Interviewer: What is the target?

Designer: It is a flavin reductase from Micromonospora, possibly just one domain of it. The binder is a nanobody.

Interviewer: And the site?

Designer: A mostly helical surface with a little adjoining loop. Every structure and binding outcome here comes from computational prediction, and none is measured.

Interviewer: The target sequence is MAALDDRMGGEHLPRRPQWDCLACGREWPCDPARVRLAEAYGDSRINLAMYVGSLLFVATAELSDADPAELHERFIAWTR

The starting nanobody is EVQLVESGGGLVQAGGSLRLSCVASGITLGDEILAWYRQPPGNERDWVATIWYKLVIYADSVKGRFTVSRDNAKNTLYLQMNSLEPEDTATYYCWDFFKMIWGQGTLVTVSS

Here is the predicted structure of the unmutated complex.
């Protein structure tokens, strides 16, 4: 392991293929990641949903054992 | 009301082919994340493939044998299944990730 990786430490980004959060270890998107994403997309709930949808598309293969309704709740539902 | 209806299932010998359809009503499928799942008898549903726009990702077990396509004019998602094996026996479902809806399923039986 690099002694200090060049990621911006404390960033709540997904670790693939497990999709746990690199910063806090919880399921991504964790609460801080959701806050950051909501701030980045401001008042565009459609654009936010489309972005996290693009991540869900990849995650369906990597989290293939997960219940698809649970994947919707995890990735999509909170963007409303 | 939004609905997904699968069809095209049936009995086929190993090595054969089938094409399944999933017809949507009440929504336009163009920007939805859609998936095919299958449930073998007595088992949990397994992920088969996901399509978003023109991108498709497949489960390793079906890569090279199954192809997903979409006809936007007919609001229909397709699953072309080739080189079928008895292990492909299952009820096949389409799923819409945004709307959280399943179709009723279509049974595929592959005999050896």
């Amino acid at each position: 392991m690099a002694a200090l990786d060049d990621r911006m430490g404390g960033e709540h980004l997904p670790r693939r293929p497990q999709w746990d959060c690199l910063a806090c270890g919880r399921e991504w998107p964790c609460d801080p990641a959701r806050v950051r994403l909501a701030e980045a997309y401001g008042d565009s709930r459609i654009n936010l949903a489309m972005y996290v949808g693009s991540l869900l598309f990849v995650a369906t293969a990597e989290l293939s054992d997960a219940d698809p309704a649970e994947l919707h709740e995890r990735f999509i539902a909170w963007t409303r | 009301e939004v609905q997904l209806v699968e069809s095209g299932g049936g009995l086929v010998q190993a090595g054969g082919s089938l094409r399944l359809s999933c017809v949507a009503s009440g929504i336009t499928l163009g920007d939805e994340i859609l998936a095919w799942y299958r449930q073998p008898p007595g088992n949990e549903r397994d992920w088969v493939a996901t399509i978003w726009y023109k991108l498709v990702i497949y489960a390793d077990s079906v890569k090279g044998r199954f192809t997903v396509s979409r006809d936007n004019a007919k609001n229909t998602l397709y699953l072309q299944m080739n080189s079928l094996e008895p292990e492909d026996t299952a009820t096949y479902y389409c799923w819409d990730f945004f709307k959280m809806i399943w179709g009723q399923g279509t049974l595929v039986t592959v005999s050896s």

Numbering runs sequentially along each chain, not by an antibody scheme. Substitutions are always in the binder, and each variant is compared with the baseline, the best design so far. What do Ile33→Lys in CDR1 and Phe98→His in CDR3 do?

Designer: They are predicted to impair binding severely. In the baseline, Ile33 rests on target Gly53 and Phe98 on target Ile76, but the variant has no reliable placement. Putting charged or polar groups on these nonpolar spots is plausibly costly. The starting design stays.

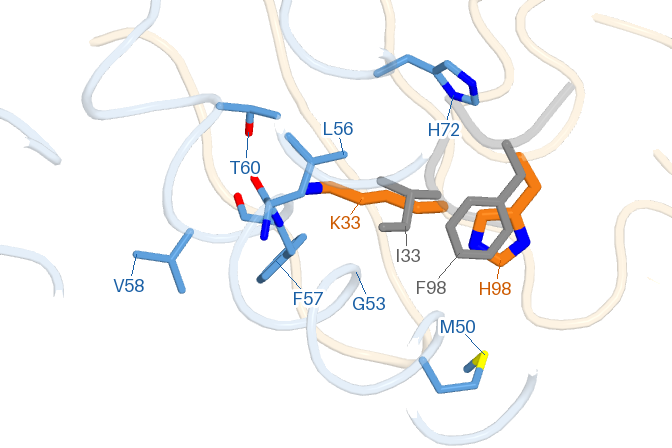
Phe98→His and Ile33→Lys overlaid on the earlier pose near target Gly53, Leu56, Phe57 and His72, with old side chains gray, new ones orange and target residues blue. Throughout, dashed lines are the polar contacts of just the one model drawn; the text counts only contacts that most of the models share.

Interviewer: What about Trp52→Phe and Ile57→Leu in CDR2, with Phe98→Trp?

Designer: The modelled interface improves. Phe52 keeps tryptophan's contacts with target Met50, Ser54 and Phe57. Binder Leu57 still meets target Phe57 and adds Val58 and Ala61, while Trp98 reaches target Ala49 as well as Ile76. Broader nonpolar coverage may explain the gain, though no one substitution can be credited. All three enter the baseline.

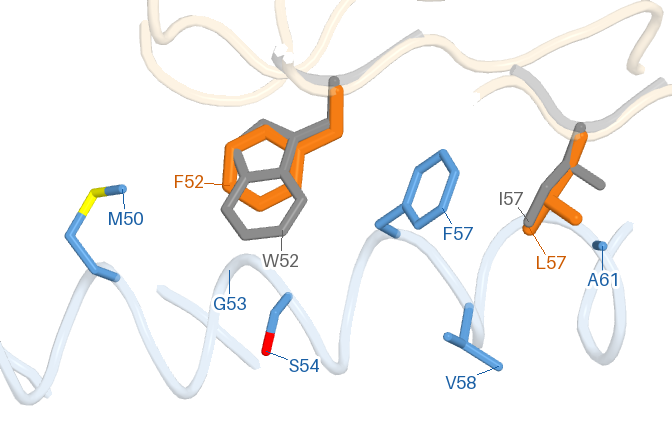
Trp52→Phe and Ile57→Leu beside target Met50, Ser54, Phe57, Val58 and Ala61.

Interviewer: And Leu57→Ile with Phe97→Gly in CDR3?

Designer: That is computed to be strongly unfavorable. The baseline's Phe97 sits against target Leu56, Thr60, Pro68 and Leu71, and its backbone hydrogen-bonds to His72. With the ring gone, no trustworthy pose emerges. Since the starting design accommodates Ile57, the glycine is the likelier cause.

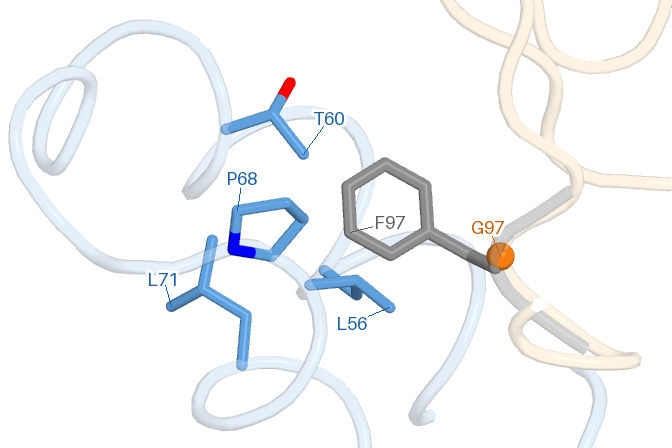
Phe97→Gly overlaid on the earlier pose, among target Leu56, Thr60, Pro68 and Leu71.

Interviewer: How do Thr50→Asn and Leu55→Ile in CDR2 fare with Trp98→Gly?

Designer: The modelled interface deteriorates sharply. Binder Thr50 touches target Phe57 and Thr60 and hydrogen-bonds to the latter; asparagine leaves Thr60 and bonds to Phe57's backbone. Ile55 stays on that phenylalanine, but Gly98 holds no stable contact. Binder Phe52 and Tyr53 also lose target Met50, and Ile33 shifts from target Gly53 to Phe57, so the disturbance spreads. The baseline stands.

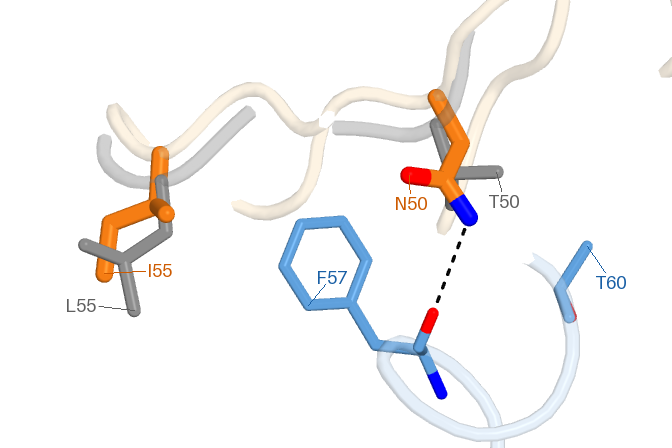
Thr50→Asn and Leu55→Ile next to target Phe57 and Thr60.

Interviewer: What happens with Leu55→Met and Trp98→Phe?

Designer: The pair is predicted to improve binding, and both are kept. Met55 lies on target Phe57, as leucine does. The restored Phe98 retains target Ala49 and Ile76 and adds Met50 and Gly53. The smaller ring may settle closer to the helix, though flexible methionine could contribute too.

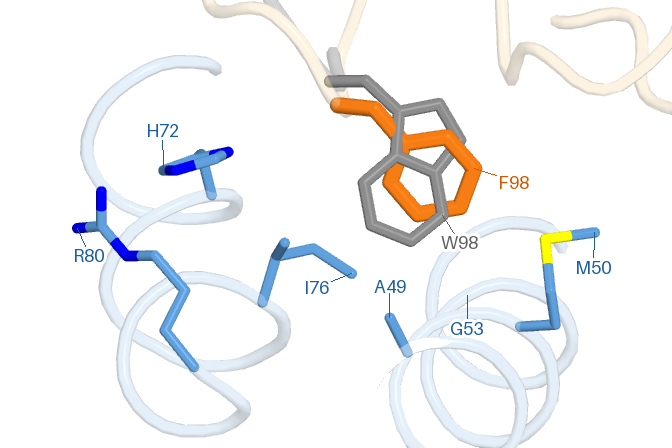
Trp98→Phe with target Ala49, Met50, Gly53 and Ile76.

Interviewer: Take Leu57→Lys with Met100→Gln in CDR3.

Designer: It is computed to be highly unfavorable. Binder Leu57 covers target Phe57, Val58 and Ala61, and Met100 touches target Ala69 and His72; the variant cannot be placed with confidence. Lysine's charge seems ill suited to leucine's greasy patch, but glutamine may share the blame. Neither is kept.

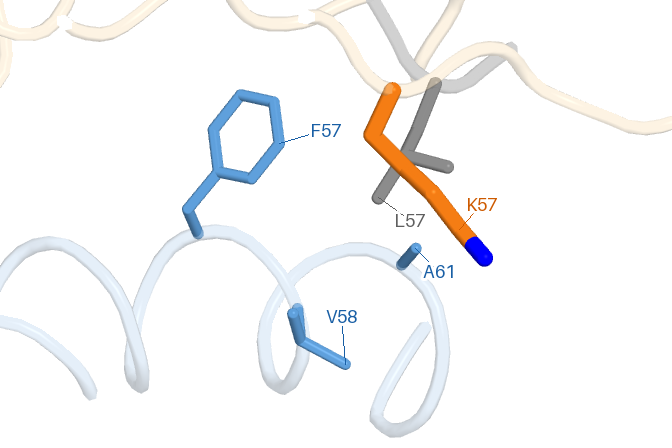
Leu57→Lys facing target Phe57, Val58 and Ala61.

Interviewer: And Ile33→Leu with Met100→Lys?

Designer: Here the modelled interface improves. Leu33 extends from target Gly53 to Leu56 and Phe57, and binder Phe52 picks up Gly53 too. Lys100 preserves methionine's contacts with target Ala69 and His72 and adds a salt bridge to Glu73. Lysine's hydrocarbon stem can pack much like methionine while its tip pairs with the acid. Either substitution could drive the gain, and both join the baseline.

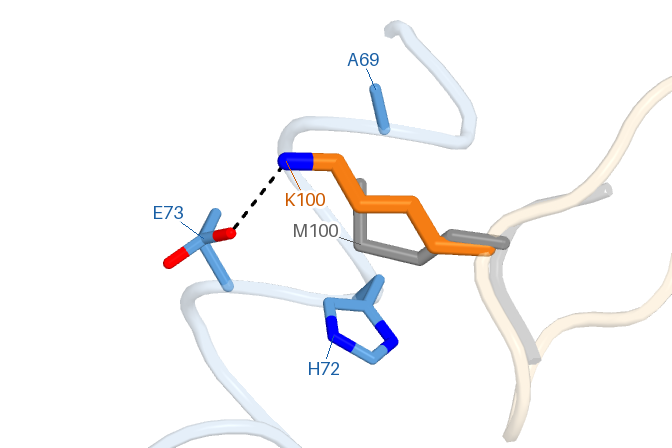
Met100→Lys alongside target Ala69, His72 and Glu73.

Interviewer: What of Leu33→Thr with Tyr53→Phe in CDR2?

Designer: Together they are predicted to impair binding greatly, leaving no dependable pose. Binder Tyr53 only grazes target Met50, whereas Leu33 spans target Gly53, Leu56 and Phe57. That makes the shorter, more polar threonine the stronger suspect. The baseline is unchanged.

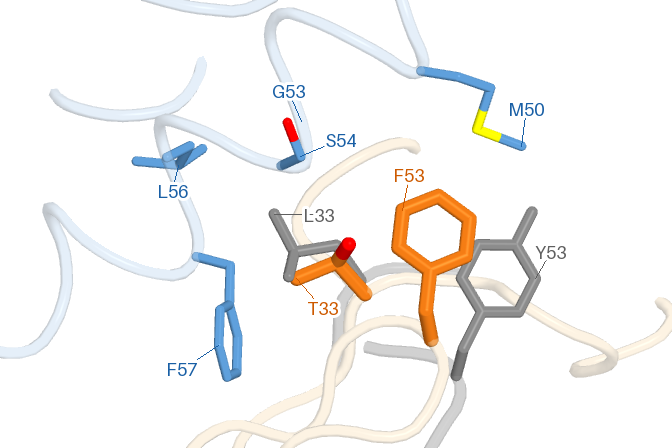
Leu33→Thr and Tyr53→Phe overlaid on the earlier pose, near target Met50, Gly53, Leu56 and Phe57.

Interviewer: How about Leu33→Gln and Phe98→Gln?

Designer: These are computed to be very unfavorable, and the model cannot settle on an arrangement. Leu33 and Phe98 both cover target Gly53, with the ring also meeting Met50 and Ile76. Glycine has no side chain, so it leaves room for nonpolar groups to lie close, while amides there would probably shed water for little return. Both are dropped.

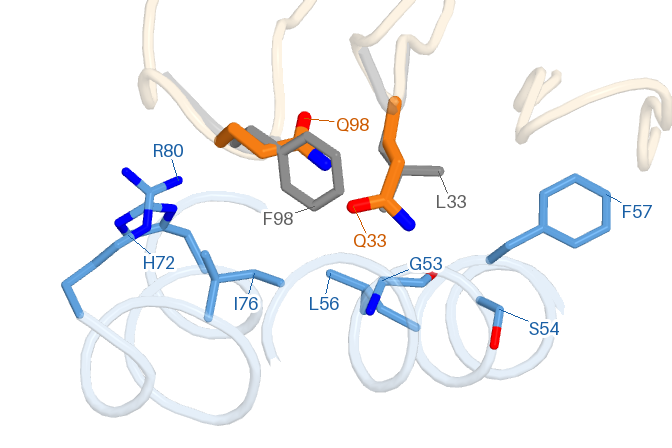
Leu33→Gln and Phe98→Gln overlaid on the earlier pose, around target Gly53, Leu56, Phe57 and Ile76.

Interviewer: What comes of Ile51→Asp in CDR2, Phe52→Leu and Phe97→Asn?

Designer: The modelled interface deteriorates drastically, with no credible pose. Binder Ile51 hardly meets the target, but Phe52 covers target Met50, Gly53, Ser54 and Phe57, and Phe97 occupies the patch around target Leu56 and Leu71. Losing both rings could be enough, and aspartate might also unsettle the nanobody's fold. The baseline holds.

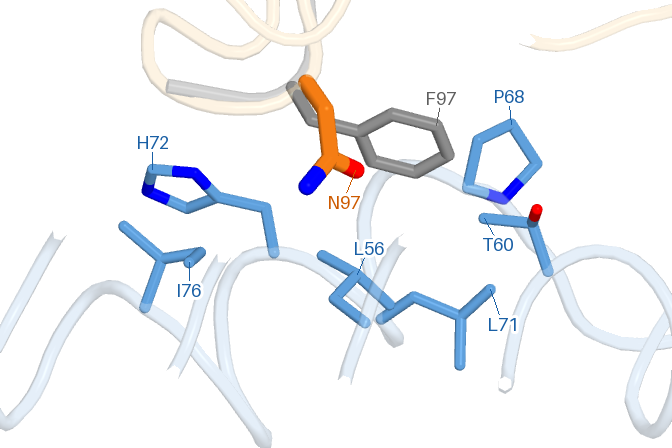
Phe97→Asn overlaid on the earlier pose, by target Leu56, Thr60, Pro68 and Leu71.

Interviewer: And Thr50→Ser with Trp95→Tyr in CDR3?

Designer: That is predicted to impair binding. Ser50 keeps the hydrogen bond to target Thr60 and the contact with Phe57, but no longer packs against Thr60. Tyr95 retains target Pro68 and loses Ala69. Binder Leu33 also slips off target Gly53, and framework Trp47 off Thr60. The smaller side chains apparently loosen the fit despite the surviving bond, so neither is adopted.

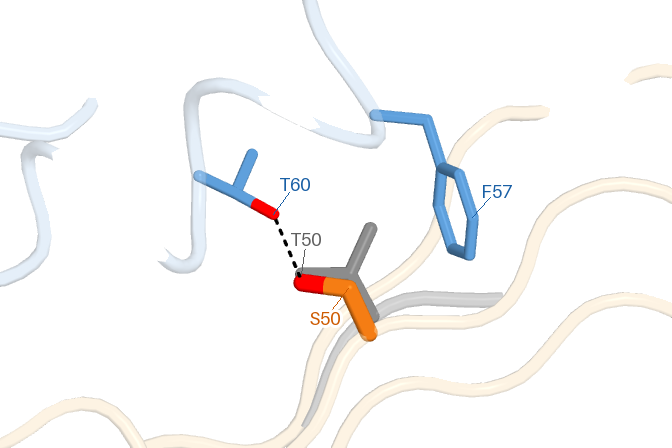
Thr50→Ser beside target Phe57 and Thr60.

Interviewer: What about Phe52→Arg, Tyr53→Gly and Phe97→Tyr?

Designer: The combination is computed to be deeply unfavorable and yields no convincing pose. Arginine brings charge to the ring's seat by target Met50 and Phe57, glycine may slacken CDR2, and tyrosine adds a hydroxyl near target Leu56 and Leu71. Any of these could be responsible, and none carries forward.

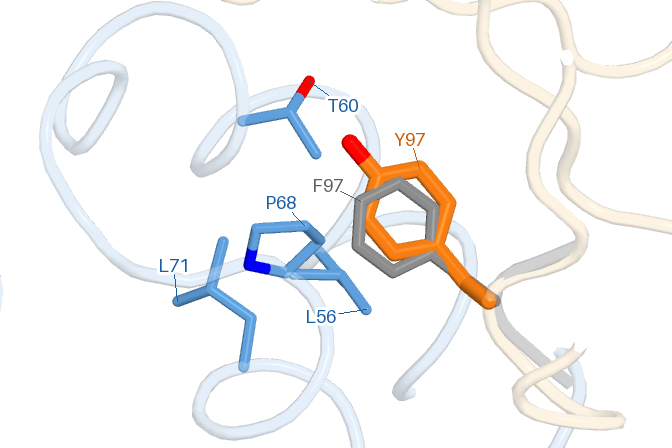
Phe97→Tyr overlaid on the earlier pose, amid target Leu56, Thr60, Pro68 and Leu71.

Interviewer: How do Asp31→Ser in CDR1 and Phe98→Leu turn out?

Designer: The modelled interface deteriorates. Binder position 31 just brushes target Met50 either way. Leu98 keeps target Ile76 but gives up Met50 and Gly53, and binder Lys100 loses target Ala69. This suggests that a nonpolar side chain at 98 also needs a ring's reach. The baseline remains.

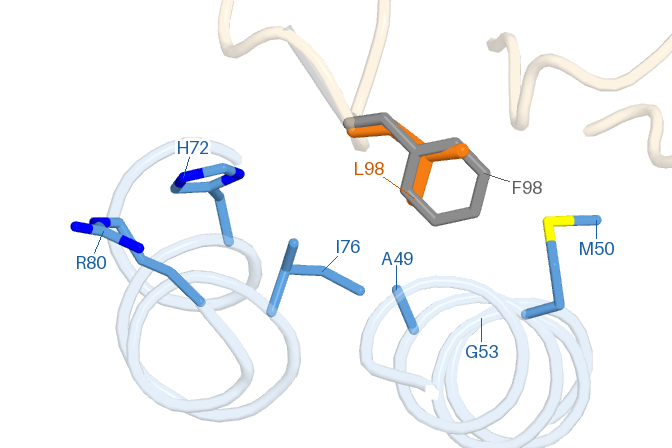
Phe98→Leu with target Met50, Gly53 and Ile76.

Interviewer: And Asp31→Ile, Leu33→Phe and Phe97→Trp?

Designer: They are predicted to impair binding heavily, and the binder's placement becomes uncertain. Asp31 is peripheral, but Leu33 and Phe97 both already lie against target Leu56. Enlarging them together may overcrowd that area, although the contacts cannot confirm it. All three are set aside.

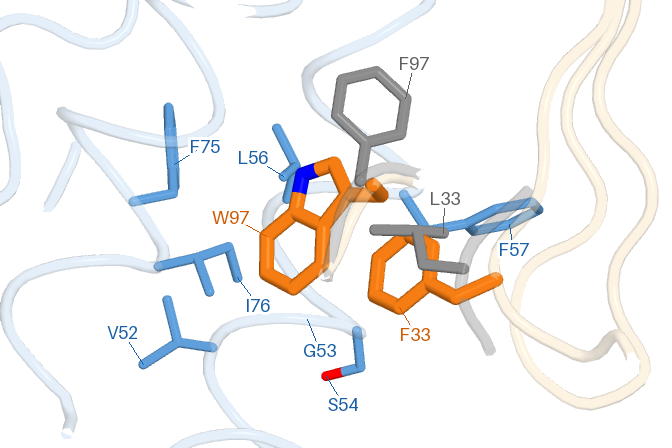
Phe97→Trp and Leu33→Phe overlaid on the earlier pose, near target Gly53, Leu56, Phe57 and Ile76.

Interviewer: What do Phe52→Gln and Trp95→Val do?

Designer: They are computed to be markedly unfavorable. Gln52 holds only target Phe57, losing Met50, Gly53 and Ser54. Val95 keeps target Pro68 but not Ala69, which binder Lys100 also leaves. A salt bridge appears between binder Arg45 and target Asp67, yet it seems unable to repay the lost aromatic packing. The baseline stays.

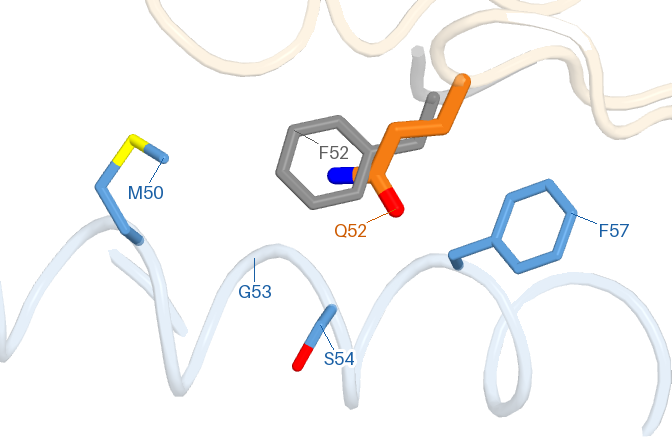
Phe52→Gln against target Met50, Gly53, Ser54 and Phe57.

Interviewer: And Asp31→Asn, Thr50→Asp and Phe98→Tyr?

Designer: The modelled interface deteriorates badly, and the nanobody takes a different pose. Asn31 has no lasting contact. Binder Asp50 leaves target Phe57 and Thr60 and merely skims His72 and Ile76, while Tyr98 moves to target Phe57. A charge in threonine's close-fitting spot may prompt the shift, but tyrosine's hydroxyl could as well. None is retained.

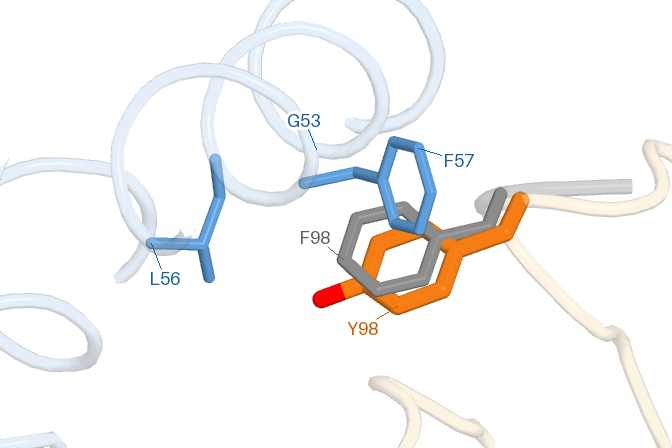
Phe98→Tyr with the old binder overlaid on the new pose, near target Gly53, Leu56 and Phe57.

Interviewer: Which design is best overall?

Designer: The baseline carrying Ile33→Leu, Trp52→Phe, Leu55→Met, Ile57→Leu and Met100→Lys, with position 98 back at phenylalanine. It is predicted to bind far better than the start, with a confidently modelled interface.

Its sequence is EVQLVESGGGLVQAGGSLRLSCVASGITLGDELLAWYRQPPGNERDWVATIFYKMVLYADSVKGRFTVSRDNAKNTLYLQMNSLEPEDTATYYCWDFFKKIWGQGTLVTVSS

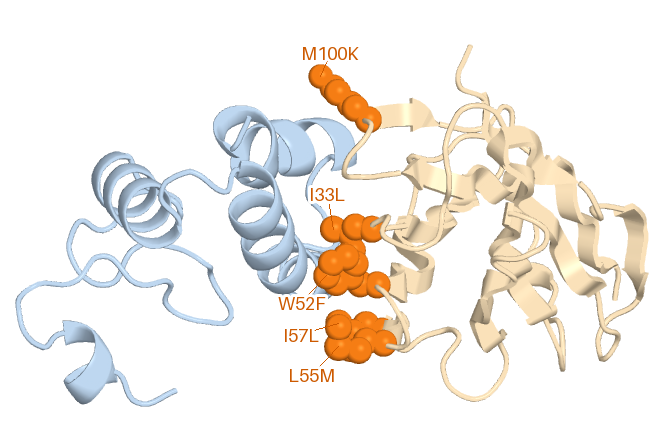
The whole final complex, with the target pale blue, the binder pale orange and side chains that differ from the start as orange spheres.

Interviewer: So what does this target want from a binder?

Designer: The predictions favor well-fitted nonpolar side chains across its helices. Target Phe57 is a hub, met by binder Leu33, Thr50, Phe52, Met55 and Leu57. Phenylalanine suits binder position 97, against target Leu56, Thr60, Pro68 and Leu71, and positions 52 and 98, over target Met50 and Gly53. Binder Trp95 and framework Tyr37 and Trp102 cover target Pro68, while Trp47 covers Thr60, Ala61 and Ser64.

Polar groups are favored where they have a partner and still pack: binder Thr50 with target Thr60, and Lys100 with target Glu73. The predictions argue against charged or polar residues at binder positions 33, 52, 57, 97 and 98, against shrinking 50, 95, 97 or 98, and against assuming that a bigger ring fits better. Since every variant combines substitutions, these preferences for individual positions remain inferences.